# A nanobody against Salvia splendens SPINDLY

Target sequence: MYQKALKADPTYKLAAECLAIVLTDLGTSLKLAGNTQEGIQKYYEAVKIDPHYDPAYYNLGVVYSEMMQYDTTLNCYEKAAIERPMYVEAYCNMGVIYKNRGDLESAIAYV

Starting nanobody: QVQLQESGGGLVQPGGSLRLSCAASGTFFDNYLMGWYRQAPGKERELVASIIVDVRADYAESVEGRFTISRDNVKNTLYLQMNSLKPEDTAMYYCRDDPSGSWGQGTQVTVSS

The target comes from the UDP-N-acetylglucosamine--peptide N-acetylglucosaminyltransferase SPINDLY. All structures and outcomes here are predictions, not experimental results. Numbering runs sequentially along each chain, without an antibody scheme.

The site is mostly helical. The binder's CDR1 rests on target Tyr44, CDR2 reaches target Tyr57, Lys79 and Glu83, and CDR3 lies against target Thr72 and Asn75. Mutations are always in the binder, and each mutant is compared with the parent sequence, the best design so far.

## The loops around target Tyr44

Per the model, Tyr32 to Leu with Val53 to Asn probably impairs recognition. Both original residues pack against target Tyr44, and Val53 also meets target Lys48. The mutant has no reliable placement, so what the replacements do is unclear.

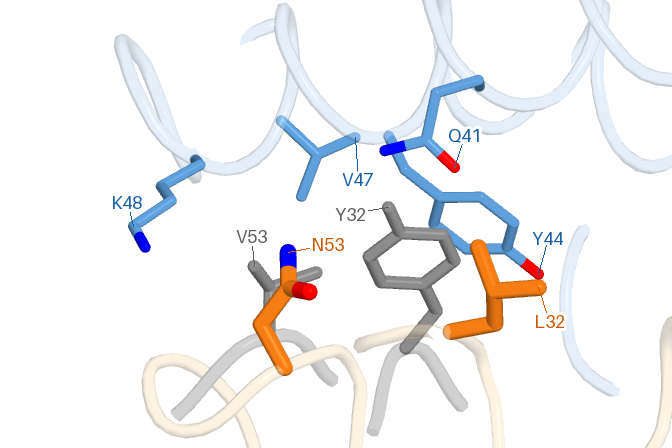
Tyr32 to Leu and Val53 to Asn near target Tyr44 and Lys48, with old side chains gray, new ones orange and target residues blue. The close-ups each come from a single predicted structure, whose polar contacts are dashed; the text counts only contacts that most of the models share.

For Phe28 to Ile, Arg96 to His, Asp98 to Glu and Pro99 to Ser, the model expects binding to rise. Position 28 has no lasting contact either way, and His96 gives up arginine's hydrogen bond to target Thr72. The longer Glu98, however, hydrogen bonds to both target Thr72 and Asn75, while Ser99 bonds to target Tyr44, which proline hardly reaches. Both backbones engage target Gln69. This richer polar network may explain the gain, and all four mutations enter the parent sequence.

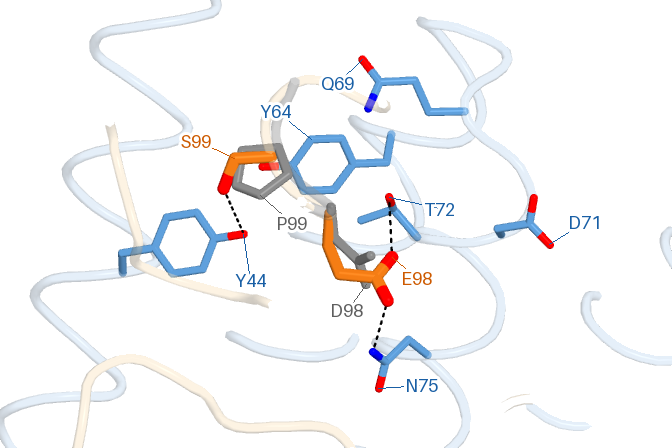
Asp98 to Glu and Pro99 to Ser beside target Tyr44, Gln69, Thr72 and Asn75.

Predicted binding under Tyr32 to Gln, Leu33 to Tyr, Ile52 to Met and Val53 to Asn is impaired. Gln32 keeps a hydrogen bond to target Gln41 but leaves target Tyr44. Tyr33 and Met52 both touch more of the target, and Asn53 bonds to the target backbone, so the contacts do not readily explain the decline.

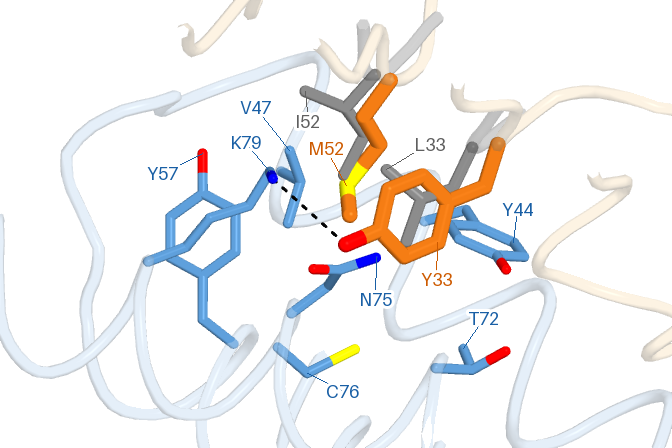
Leu33 to Tyr and Ile52 to Met among target Tyr44, Tyr57, Cys76 and Lys79.

Per the model, Tyr32 to Leu with Arg56 to Asp probably weakens recognition. Arg56 normally forms a salt bridge with target Glu83 and hydrogen bonds to target Tyr57 and the backbones of target Pro51 and Lys79. No dependable pose emerges, but a short acid seems ill suited to facing a glutamate.

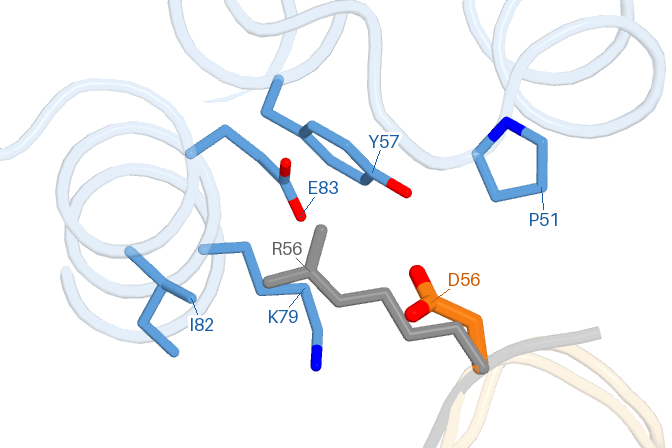
Arg56 to Asp, overlaid on the parent's pose, near target Tyr57, Lys79 and Glu83.

For Tyr32 to Leu, Leu33 to Tyr, Ser99 to Asn and Ser100 to Ala, the model expects binding to fall sharply. The parent's contacts with target Gln41, Tyr44 and Gln69 are at stake, but the mutant's position is uncertain. Leu32 has accompanied every unresolved pose so far, though never alone.

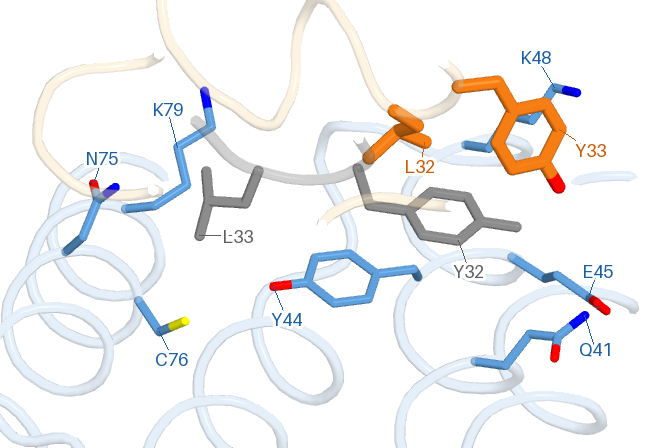
Tyr32 to Leu and Leu33 to Tyr near target Gln41, Tyr44 and Asn75.

Predicted binding under Leu33 to Phe with Ser99 to Asp is greatly improved. Where leucine meets only target Tyr44, the phenyl ring also packs against target Thr72, Asn75, Cys76 and Lys79. Asp99 hydrogen bonds to target Tyr64 instead of Tyr44. Binder Asn31 replaces Tyr32 against target Tyr44 and bonds to target Gln41 and Lys48. Better filling of the space between helices may help, although Tyr33 reached the same residues in a poorer mutant. Both mutations join the parent sequence.

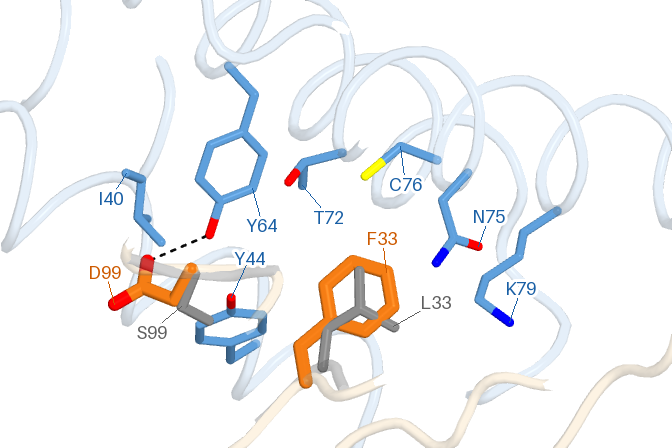
Leu33 to Phe and Ser99 to Asp among target Tyr44, Tyr64, Cys76 and Lys79.

## The polar contacts on either side

Per the model, Arg56 to Asn with Glu98 to Gly probably impairs recognition severely. Asn56 retains only the bond to target Tyr57, and Gly98 only a backbone bond to target Thr72. Shortening both side chains likely loosens both flanks of the interface.

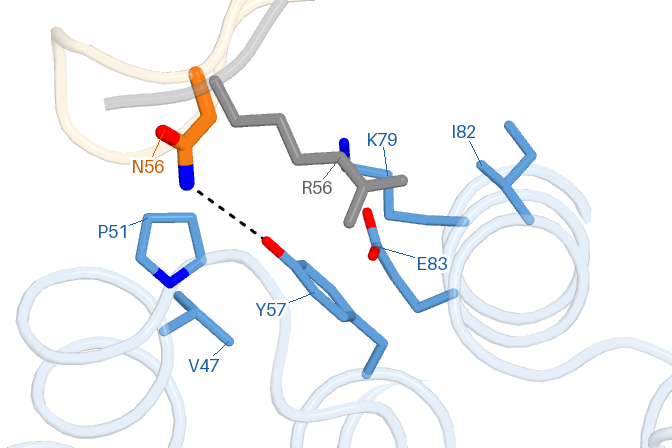
Arg56 to Asn near target Pro51, Tyr57, Lys79 and Glu83.

For Phe33 to Leu, His96 to Arg, Glu98 to Asp and Asp99 to Pro, the model expects binding to fall. These restore the starting residues. Arg96 gains a salt bridge with target Asp71, apparently too little to offset Leu33's smaller footprint, the lost bond to target Tyr64 and the departure of binder Asn31.

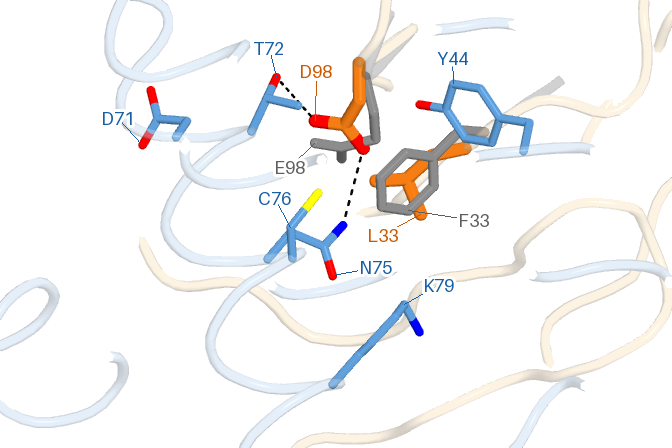
Glu98 to Asp and Phe33 to Leu beside target Tyr44, Thr72 and Asn75.

Predicted binding under Val53 to Leu with Glu98 to Leu is greatly impaired. Leu53 meets the same target residues as valine. Leu98 packs against target Thr72 and Asn75, but its side chain cannot hydrogen bond to them, suggesting that this patch needs polarity as well as bulk. Binder Asn31 also disengages.

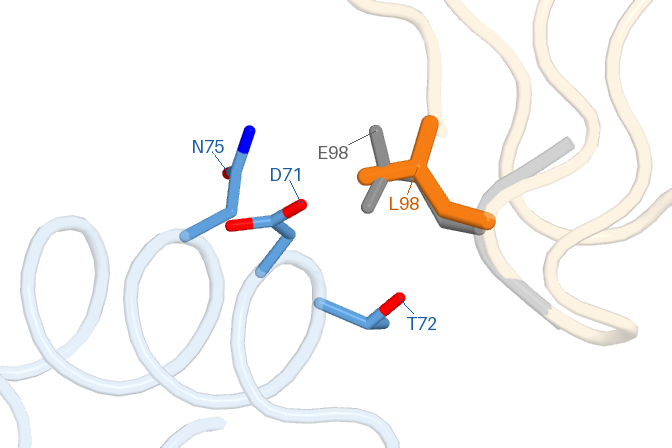
Glu98 to Leu against target Asp71, Thr72 and Asn75.

Per the model, combining Asn31 to Ser, Ser50 to Ile, Arg56 to Ile and Asp58 to Glu probably damages recognition badly. All four original residues make polar contacts, including Ser50's bonds to target Asn75 and Lys79 and Asp58's salt bridge to that lysine. The pose is unresolved, but isoleucine side chains cannot supply hydrogen bonds.

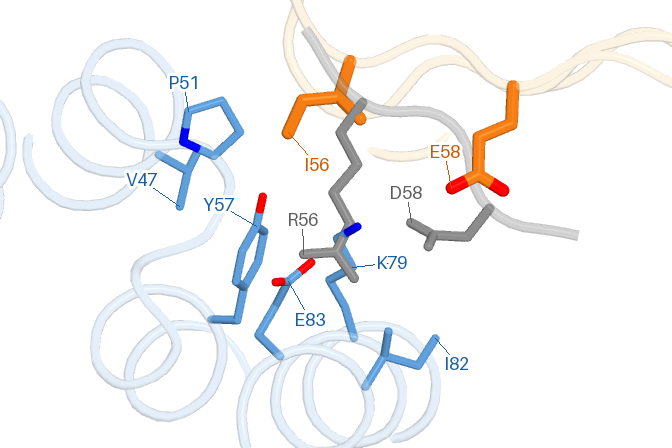
Arg56 to Ile and Asp58 to Glu near target Tyr57, Lys79 and Glu83.

## The space between target Tyr44 and Cys76

For Phe33 to Trp with Gly101 to His, the model expects a steep fall in binding. Phe33 sits centrally, while Gly101 only grazes target Gln69. Either enlargement could cause crowding, but no trustworthy pose is available to show it.

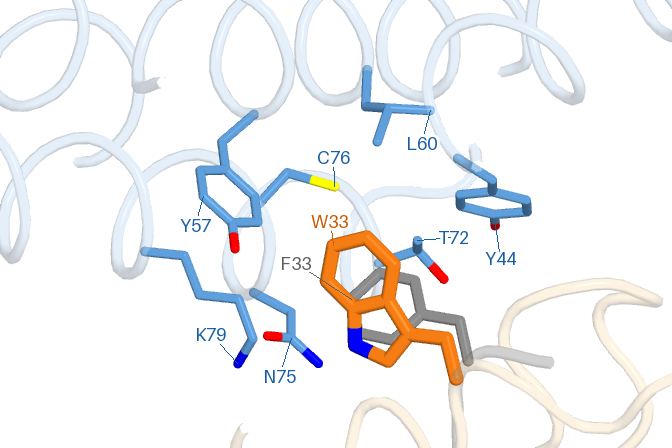
Phe33 to Trp near target Tyr44, Thr72, Cys76 and Lys79.

Predicted binding under Phe33 to Ile, Ile52 to Leu, Glu98 to Gln and Asp99 to Asn is much weaker. This removes the central ring, reshapes a side chain lying on target Tyr44 and Val47, and neutralizes two hydrogen-bonding acids. The model cannot place the mutant confidently, and the effects cannot be separated.

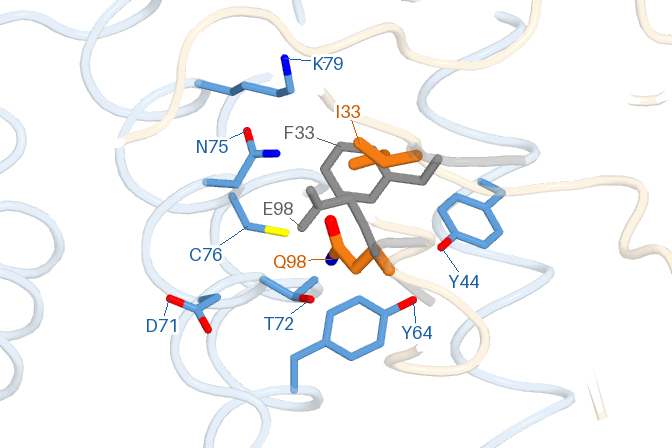
Glu98 to Gln and Phe33 to Ile, overlaid on the parent's pose, near target Tyr44, Thr72 and Asn75.

Per the model, Phe33 to Trp with Ser100 to Ala probably impairs recognition greatly. Position 100 remains marginal. Trp33 keeps most of phenylalanine's neighbors but loses target Thr72, while binder Asn31 and Ser50 lose hydrogen bonds. The larger ring may disturb the surrounding fit.

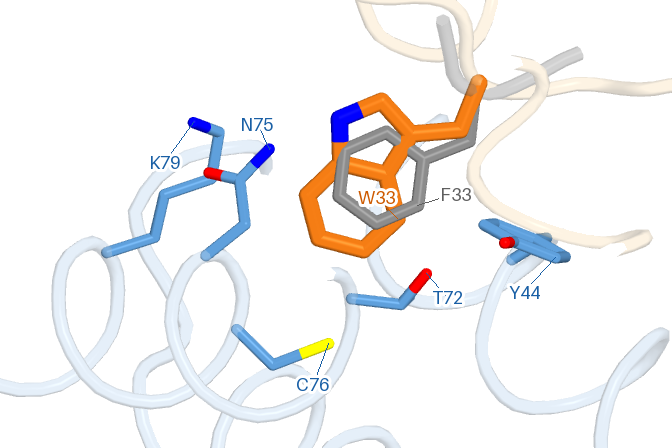
Phe33 to Trp among target Tyr44, Thr72, Asn75, Cys76 and Lys79.

## Target Lys48, Lys79 and the Thr72 patch

For Val53 to Asp with Asp58 to Val, the model expects binding to drop sharply. Asp53 leaves target Tyr44 and Lys48 for Pro51, and Val58 trades the salt bridge with target Lys79 for packing. The whole binder shifts, perhaps because both a hydrophobic contact and a charge pair are gone.

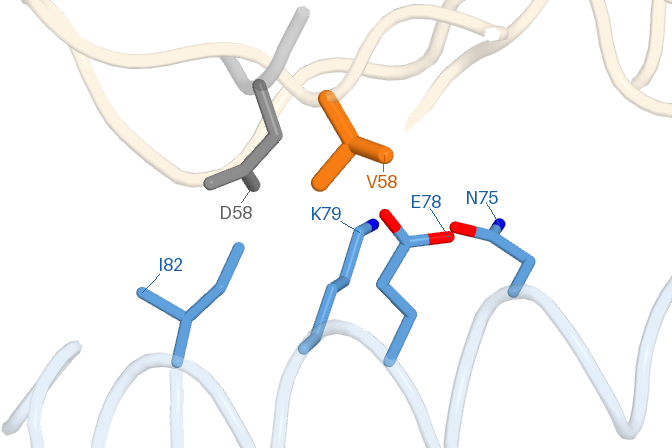
Asp58 to Val beside target Glu78, Lys79 and Ile82.

Predicted binding under Glu98 to Asp with Gly101 to Glu is severely impaired. One mutation shortens the partner of target Thr72 and Asn75, and the other adds an acid to an already acidic loop near target Asp71. Repulsion is conceivable, but the pose is too uncertain to tell.

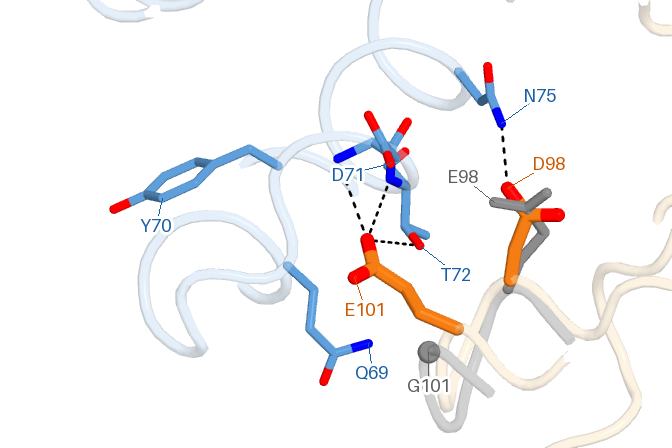
Glu98 to Asp and Gly101 to Glu near target Gln69, Asp71 and Thr72.

Per the model, Asp58 to Thr with Glu98 to Asp probably weakens recognition greatly. Thr58 hydrogen bonds to target Lys79 without pairing its charge, and Asp98 keeps target Asn75 but loses the side-chain bond to Thr72. Binder Asn31 detaches too. Both charge and reach may matter.

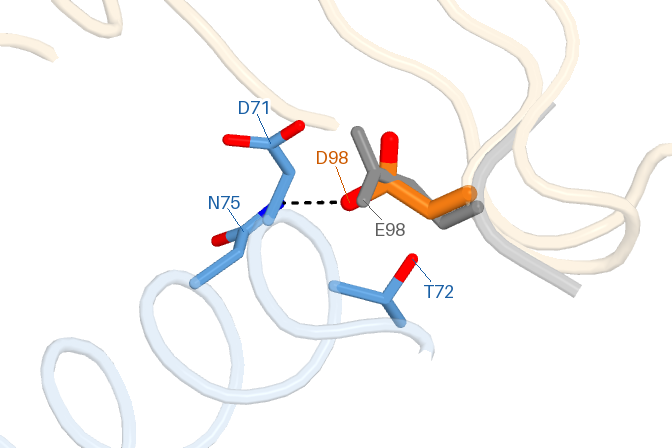
Glu98 to Asp beside target Asp71, Thr72 and Asn75.

For Phe33 to Leu with His96 to Arg, the model expects a large fall in binding. Arg96 regains its bond to target Thr72, but Leu33 touches only target Tyr44 and binder Asn31 lets go. This supports a role for the ring, though it is unclear why the broader reversion earlier suffers less.

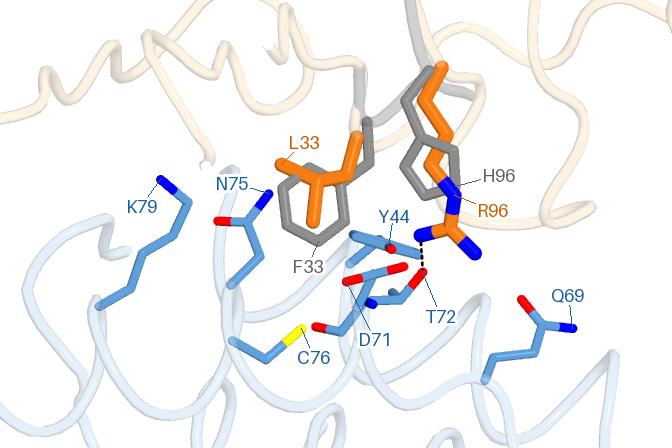
Phe33 to Leu and His96 to Arg near target Tyr44, Asp71, Thr72 and Cys76.

Predicted binding under Val53 to Tyr with Arg56 to Asn is strongly impaired. Tyr53 keeps target Lys48 and bonds to the backbone of target Tyr44. Asn56 again holds only target Tyr57, so losing arginine's salt bridge and backbone bonds is a plausible cause.

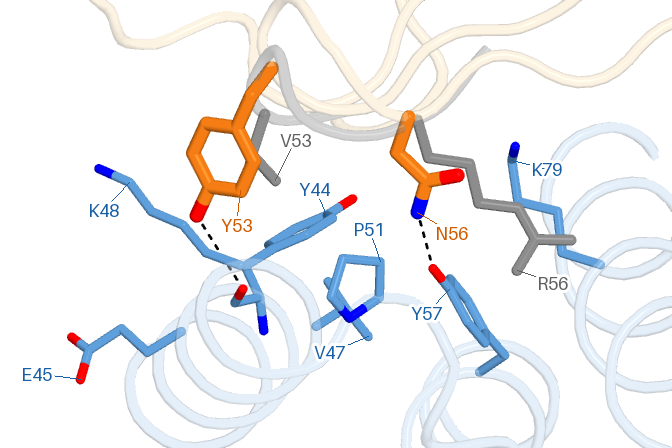
Arg56 to Asn and Val53 to Tyr near target Tyr44, Lys48, Tyr57 and Lys79.

## The whole interface

The best design carries Phe28 to Ile, Leu33 to Phe, Arg96 to His, Asp98 to Glu and Pro99 to Asp. It is predicted to bind far better than the start, with moderate confidence in the interface.

Final nanobody: QVQLQESGGGLVQPGGSLRLSCAASGTIFDNYFMGWYRQAPGKERELVASIIVDVRADYAESVEGRFTISRDNVKNTLYLQMNSLKPEDTAMYYCHDEDSGSWGQGTQVTVSS

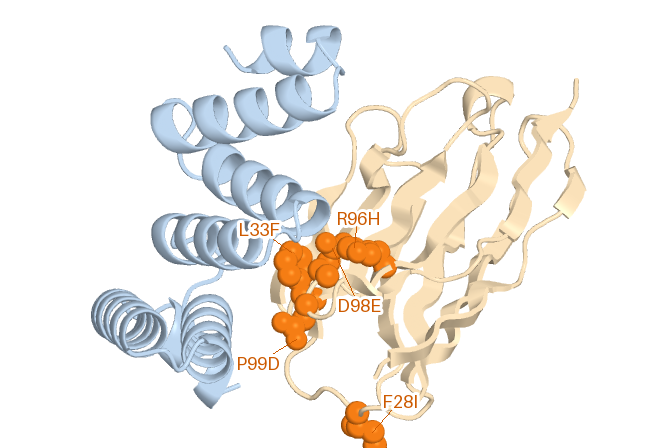
The final complex, with the target pale blue, the binder pale orange and side chains differing from the start as orange spheres.

Because mutations always come in groups, individual preferences remain inferences. The predictions favor phenylalanine at binder position 33, between target Tyr44 and Cys76, with compact hydrophobic residues at 52 and 53 against target Tyr44. Around this core they favor a long cation, Arg56, for target Glu83; an acid, Asp58, for target Lys79; and small, polar Ser50 for target Asn75 and Lys79. In CDR3, they favor Glu98 reaching target Thr72 and Asn75, and Asp99 accepting a hydrogen bond from target Tyr64.

The predictions argue against tryptophan or aliphatic residues at 33, shortening or neutralizing 56, 58 or 98, and, more tentatively, leucine at 32 or bulk at 101. Many poorer mutants also lose binder Asn31's bonds to target Gln41 and Lys48 without mutating it, so the favored fit is one that keeps this edge seated too.